Swaps in a minibinder against a phage tail fiber protein

A helical leucine, gripped between the binder's first and third helices, marks this site on the tail fiber protein from unclassified Vequintavirinae. The starting binder has 65 residues. All structures and binding changes here are computed, and none is measured.

Target: MSYFFSPETGTFLPGELRDMYEGAGSWPLDSFLISDDIYQAYSITPPPDKKLGAGDDGMPAWVDKEEKSSEELEYLAIKRVGKETDRALKELQVIQISVELGEPEQGDEQRILELKRYINTLRKINRQPAYPAKIIWPEYP

Starting binder: SERLRERAEKVLERLIELAEFANEYRNGDEDAEEIAEKYGMDYEEADEQFEEAMKEFKELLKELE

Co-folded model of the target and the binder:
Amino acid sequence: MSYFFSPETGTFLPGELRDMYEGAGSWPLDSFLISDDIYQAYSITPPPDKKLGAGDDGMPAWVDKEEKSSEELEYLAIKRVGKETDRALKELQVIQISVELGEPEQGDEQRILELKRYINTLRKINRQPAYPAKIIWPEYP
Amino acid sequence: SERLRERAEKVLERLIELAEFANEYRNGDEDAEEIAEKYGMDYEEADEQFEEAMKEFKELLKELE
């Protein structure tokens, strides 16, 4: 399989899919063929706070992510709180239906407590001293 | 046949999706966990699925010749 790199977009593109990308008008004009060794070196999870981009020589490199404003960071935090709260509420709701029907299962009471504590931690996420710049997220129980 | 062509088109669409996932995961400003949630898989899973789908796509193209 052959891979191209576009310094402008900071992306790898499979050569076998070139016709499809060109048909959609999305094949970057600055794309060039790279060695498989270079592709493999950057086909991993980026280091923390880094993203794939172009180095000074136009080759793949780990570059700093664009700095986000406090407003953007707070928006993302609120979005994540909402999503994780909904996830926990959906699981909690299912368990509560079984309890309301008089059909609880072993461990339900403990699971309800865990989910409620998770939700309550999320509700207070903005009280962390480094919020929204640095947030310690609870793990889903 | 028409059945083979329809299959090749579905596999190609899947390949594009997986390539887009891999690029968002590597070069996006978004959190890697958020990207994995959007696509419902982690990076290793997507990489394996891409390799398998590419092999299938190449085989289908040979049969359509």
């Amino acid at each position: 399989m052959s891979y191209f790199f576009s310094p402008e977009t900071g992306t790898f593109l499979p050569g076998e899919l070139r016709d499809m990308y060109e048909g959609a008008g999305s094949w970057p004009l600055d794309s060039f063929l790279i060695s498989d060794d270079i592709y493999q070196a950057y086909s991993i999870t980026p280091p923390p706070d880094k993203k794939l981009g172009a180095g000074d020589d136009g080759m793949p490199a780990w570059v700093d992510k664009e700095e986000k404003s406090s407003e953007e960071l707070e928006y993302l935090a609120i979005k994540r709180v909402g999503k994780e709260t909904d996830r926990a509420l959906k699981e909690l709701q299912v368990i509560q239906i079984s309890v309301e029907l008089g059909e609880p299962e072993q461990g339900d009471e403990q699971r309800i407590l865990e989910l409620k504590r998770y939700i309550n931690t999320l509700r207070k996420i903005n009280r962390q001293p480094a919020y929204p710049a640095k947030i310690i997220w609870p793990e889903y129980p | 046949s028409e059945r083979l062509r329809e299959r090749a088109e579905k596999v190609l669409e899947r390949l594009i999706e997986l390539a887009e996932f891999a690029n968002e995961y590597r070069n996006g400003d978004e959190d890697a966990e958020e990207i994995a949630e959007k696509y419902g898989m982690d990076y290793e899973e997507a990489d394996e699925q891409f390799e398998e789908a590419m092999k299938e796509f190449k085989e289908l193209l040979k049969e359509l010749e």

Each mutant is made from the template, the best design so far, and compared with it. Swaps always name binder residues.

E34D shortens a helix 2 glutamate that only grazes target K79. When it is introduced into the template, predicted binding is essentially unchanged. D34 forms a salt bridge with that lysine, perhaps too exposed to water to matter.

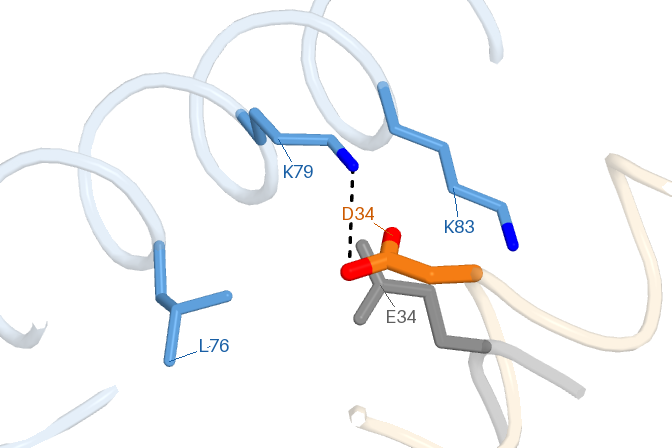
E34D, with the old side chain gray, the new one orange, and target L76, K79 and K83 blue. These views use one predicted model apiece and draw its polar contacts as dashes; a bond that most other predictions lack is treated as absent in the text.

D31S replaces a loop aspartate paired with target R80. If you make this swap, predicted binding stays put. S31 merely brushes target K65, so the lost salt bridge seems dispensable.

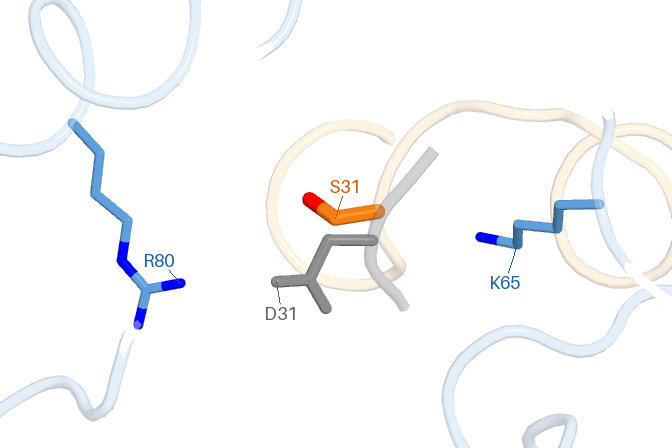
D31S with target K65 and R80.

In D29F+E33Q+M54L, loop residue D29 starts out bridging to target K51 and hydrogen bonding to E66 and K68. Binder E33 pairs with target R80, and M54 rests on target M1, E16 and L17. Set against the template, the mutant's computed binding is inferior. No reliable pose emerges, so the cause is unresolved.

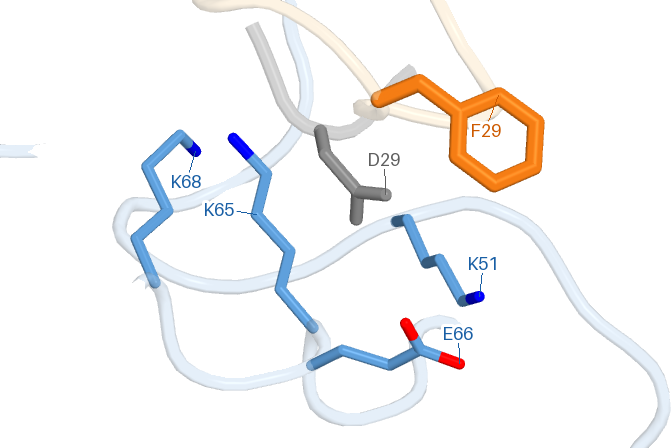
D29F with target K51, K65, E66 and K68.

Y43F removes the hydroxyl from a helix 3 ring lying against target S43. It yields a binder predicted to match the template. F43 keeps the contact, suggesting that the ring suffices.

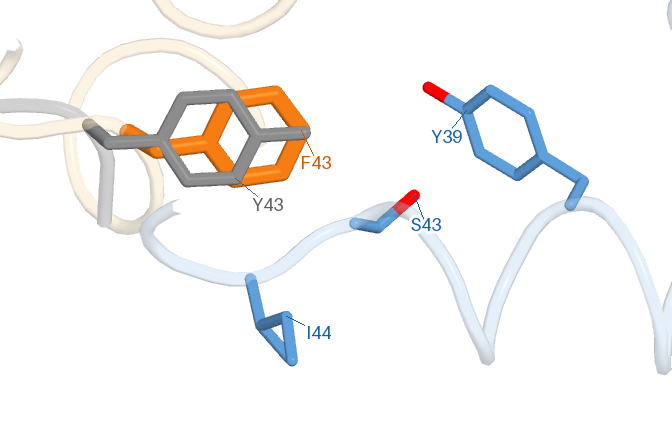
Y43F with target Y39, S43 and I44.

R26E+D29S+E37A alters R26, which lies against target F12 and L52 and bonds backbone to backbone with the latter. Binder D29 and E37 pair with target K51 and K83, respectively. It would seem that these swaps leave predicted affinity far lower. The pose is uncertain, but reversing a charge while removing salt bridges could be responsible.

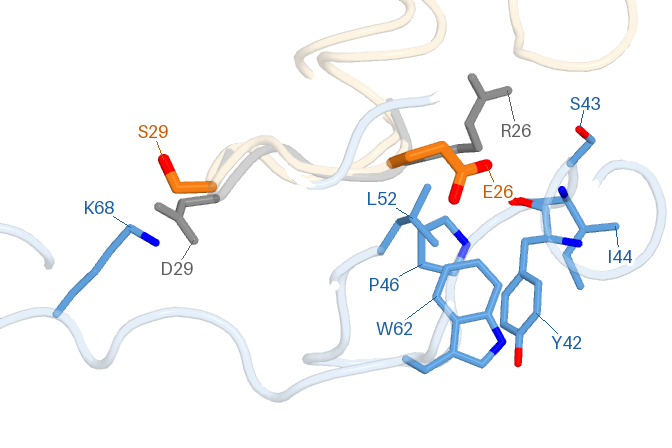
R26E and D29S, laid onto the template's pose, with target Y42, S43, I44, P46, L52, W62 and K68.

M54F puts a ring where methionine meets target M1, E16 and L17. The modelled interaction is unaffected. F54 keeps target M1 and E16 but loses L17, its broader surface perhaps compensating.

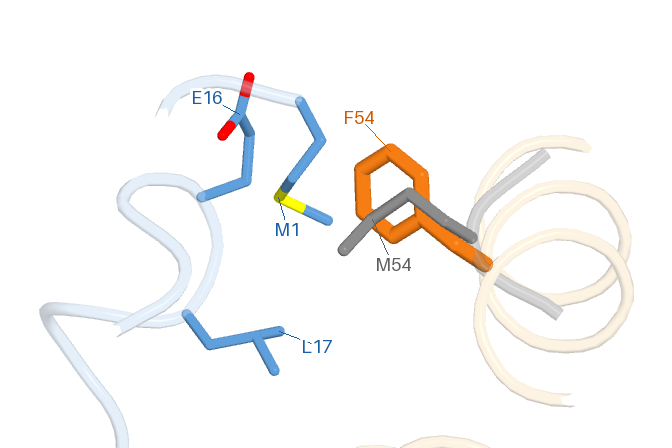
M54F with target M1, E16 and L17.

I16W+R26I+E30Y changes I16, nestled against target L17, M20 and Y21; R26, on target F12 and L52; and E30, whose backbone bonds to target K65. When these swaps enter the template, predicted binding is weakened. The binder cannot be placed reliably, though tryptophan might crowd the hydrophobic patch.

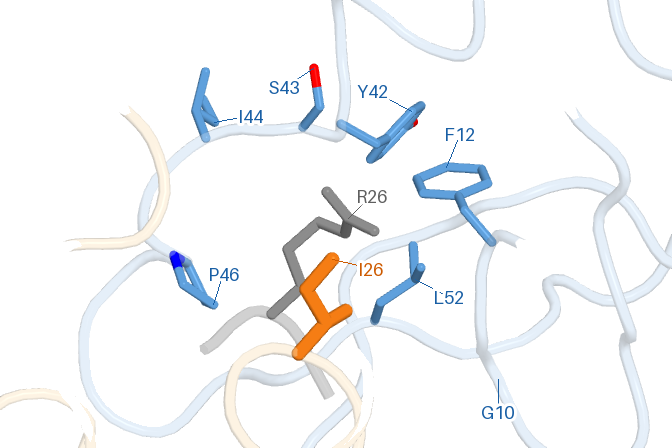
R26I with target G10, F12, Y42, S43, I44, P46 and L52.

L15Y+N23F+E34K replaces L15, on target L17; N23, which touches target T11 and bonds to the F12 backbone; and E34, near target K79. If you make these swaps, predicted binding goes down sharply. There is no trustworthy pose, but phenylalanine cannot supply asparagine's side-chain hydrogen bond, a plausible cost.

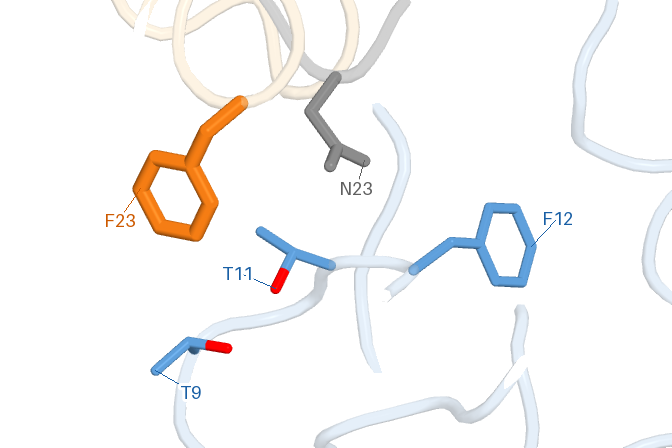
N23F with target T9, T11 and F12.

L12W+L15Y+Y25H alters leucines resting on target M20 and L17, and a tyrosine that bonds to target T45 and covers P46. Against the template, computed binding is indistinguishable. W12 spreads over target L17, M20 and Y21, Y15 bonds to target Y21, and H25 retains target T45. Binder F57 reaches target L17 and M20, and R26 reaches target S43. Losses, including binder N23's hydrogen bond, may cancel these gains.

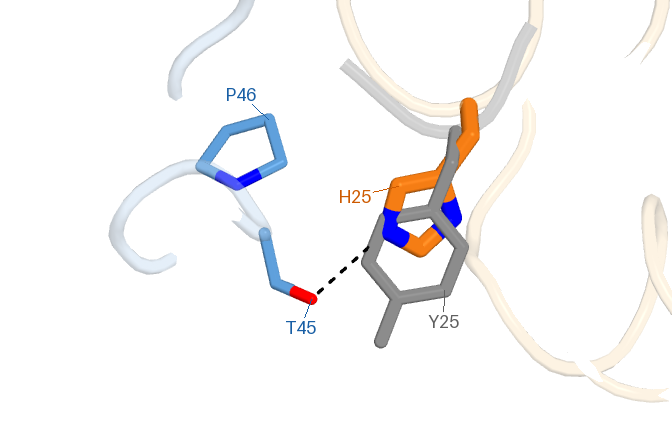
Y25H with target T45 and P46.

R26L+N27T+F50W changes R26, on target F12 and L52; N27, bonded to the target G10 backbone; and F50, seated on target M1, P14 and L17. It yields a binder predicted to be looser. No dependable pose shows why, though tryptophan may overfill that seat.

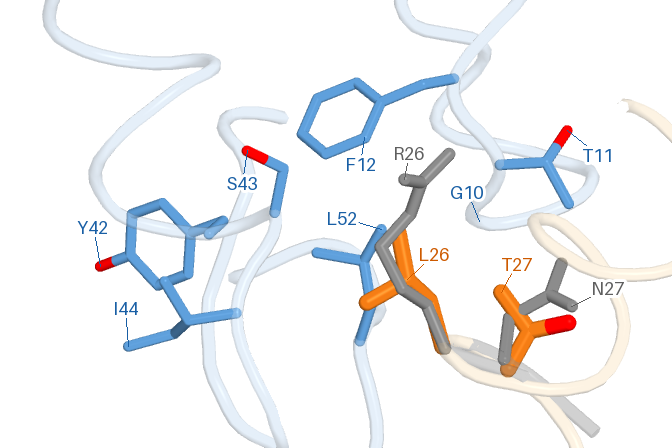
R26L and N27T with target G10, T11, F12, Y42, S43, I44 and L52.

N23F+G28Y+F50V replaces the asparagine bonded to target F12, a loop glycine skimming target K51 and K65, and the ring on target M1, P14 and L17. Predicted affinity appears much lower. The pose is unresolved, and a missing hydrogen bond, a strained loop or thinner packing could each contribute.

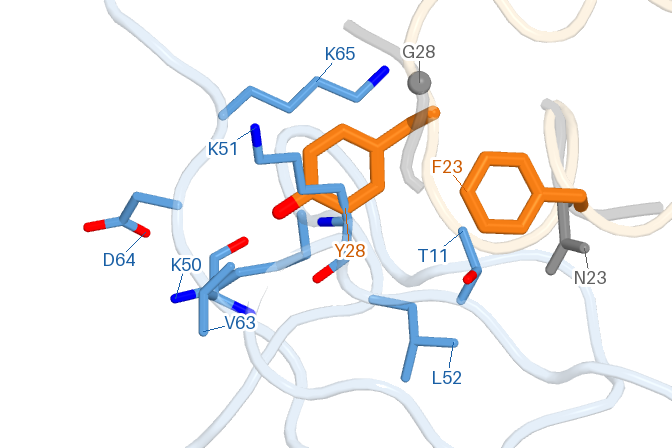
G28Y and N23F, laid onto the template's pose, with target T11, K50, K51, L52, V63, D64 and K65.

D29W removes an aspartate that pairs with target K51 but also sits near the like-charged E66. The computed interaction is about the same. W29 lies against target K68, E72, Y75 and L76, while binder E30 pairs with target K79 and R26 bonds to target Y39 and Y42. The new contacts probably offset the old.

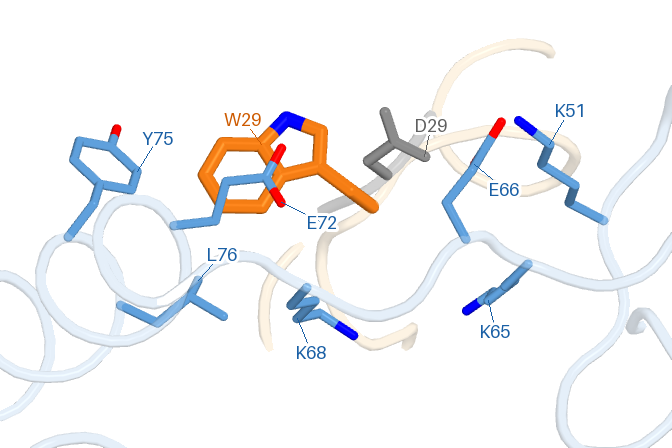
D29W with target K51, K65, E66, K68, E72, Y75 and L76.

L12G strips away the helix 1 side chain resting on target M20. When it is introduced, predicted binding is greatly improved. G12 hardly reaches that methionine, but binder F57 now meets target L17 and R26 meets target S43. Removing bulk may let the helices settle better. Yet the mutant containing W12 gains those contacts without benefit, so they do not fully explain the result. L12G becomes the template.

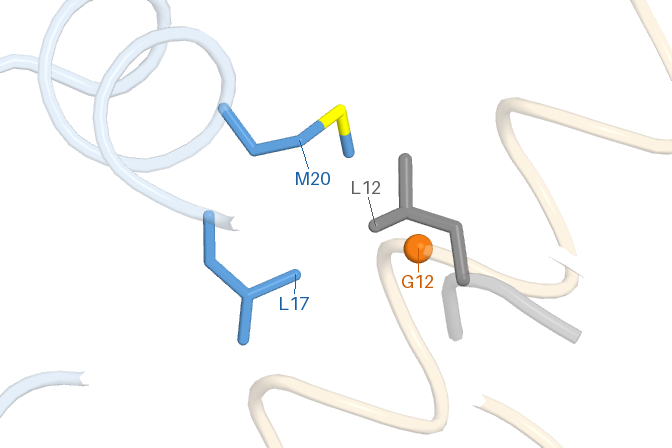
L12G with target L17 and M20.

E34D returns on this template, where E34 has no lasting target contact. If you make it, predicted binding holds level. D34 also finds no partner, which is presumably why.

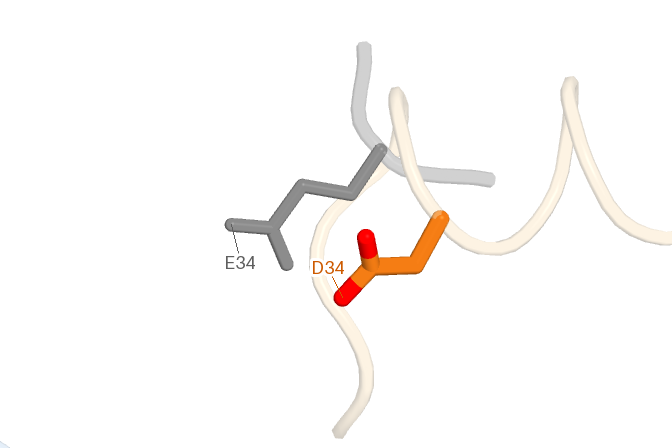
E34D, with no target residue close enough to draw.

N27R+Y43F+L61A changes N27, now bonded to the target T9 and G10 backbones; Y43, now bonded to the target S43 backbone; and L61, which lacks a steady partner. Compared with the template, modelled binding is inferior. R27 still touches target G10, F43 only skims the surface, and A61 stays clear. Those hydrogen bonds vanish, as does binder D29's salt bridge, probably outweighing a new bridge from E34 to target K79.

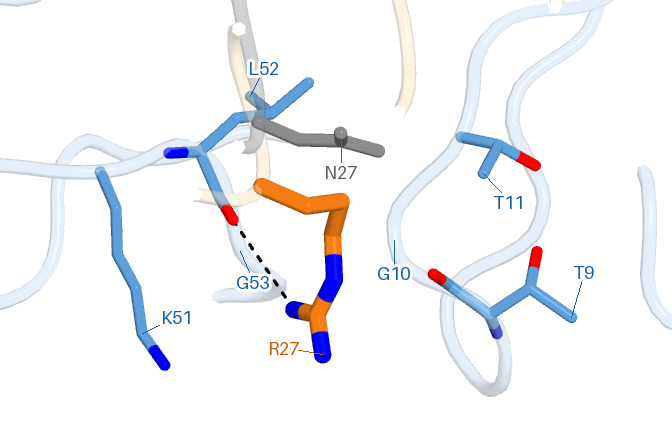
N27R with target T9, G10, T11, K51, L52 and G53.

R26M+G28E+D29Y alters R26, on target F12, S43 and L52; G28, grazing target K51 and K65; and D29, paired with target K51. The predicted result is a looser binder. M26 preserves the arginine's contacts, E28 finds no partner, and Y29 moves to target T45 and P46. Binder N27 loses its packing and trades its bond to target T9 for one to L52, suggesting a costly loop rearrangement.

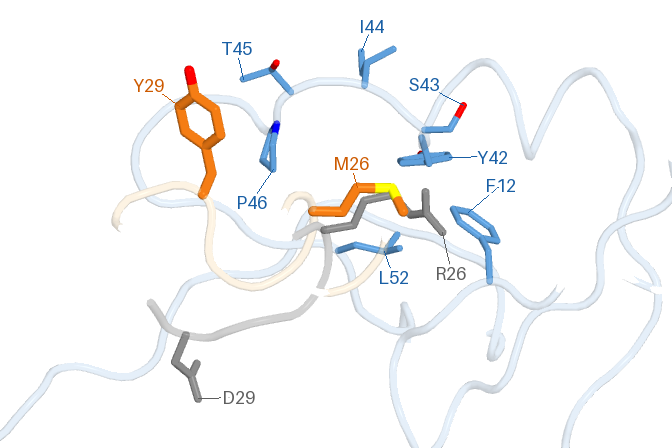
R26M and D29Y with target F12, Y42, S43, I44, T45, P46 and L52.

L15Q puts an amide where leucine touches target L17. It would seem to leave computed affinity lower. Q15 keeps the contact, but binder Y25 loses its bond to target T45. A polar group is probably a poor partner for the target's leucine.

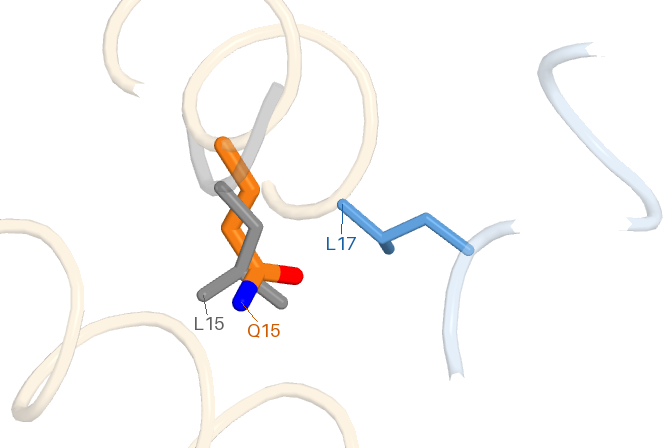
L15Q with target L17.

D31E+E34D+D47R changes D31, now just brushing target K65, along with E34 and D47, neither in steady contact. The predicted interaction benefits. R47 lies against target S43 and hydrogen bonds to its backbone and side chain, while binder Y43 gains target I44. E31 sits near the like-charged target D49, and D34 remains unengaged. Arginine's reach is a plausible explanation, although no mutant isolates it. All three swaps are kept.

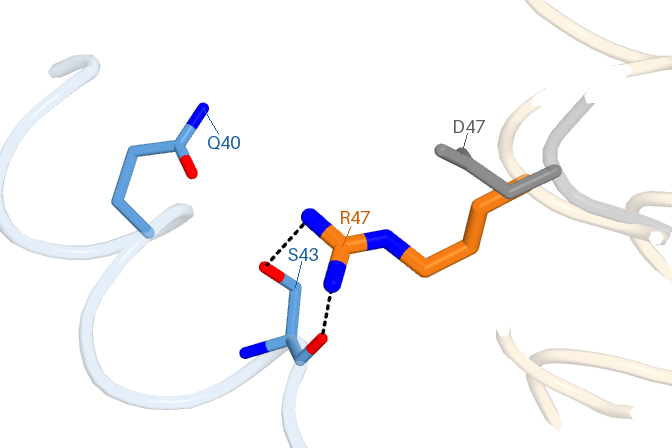
D47R with target Q40 and S43.

The best design overall is L12G+D31E+E34D+D47R, with a confidently modelled interface and predicted binding far better than at the start.

Final binder: SERLRERAEKVGERLIELAEFANEYRNGDEEAEDIAEKYGMDYEEAREQFEEAMKEFKELLKELE

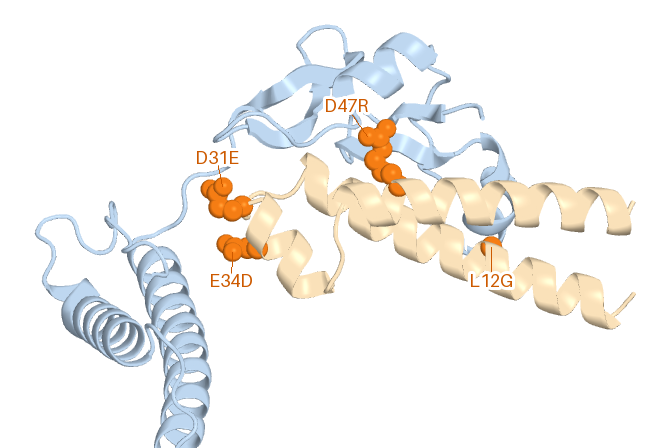
The final complex, with the target pale blue, the binder pale orange, and side chains that differ from the start as orange spheres.

The predictions favor a hydrophobic face, binder L15, I16, F50, M54 and F57, over target M1, P14, L17, M20 and Y21, with glycine beside it at binder position 12. Position 54 accepts phenylalanine, while glutamine at 15 is disfavored. Along the target backbone from T9 to F12, the favored designs keep small hydrogen-bonding amides, binder N23 and N27. They also keep Y25 on target T45, R26 on target F12 and L52, and a ring at 43 with a long hydrogen-bond donor at 47 around target S43.

Peripheral salt bridges from binder positions 31 and 34 seem to count for little, and position 29 can trade its charge for aromatic packing. The predictions discourage combinations that put bulk at 23 or 27, or that replace R26, G28 or F50, although none of those swaps is tested alone.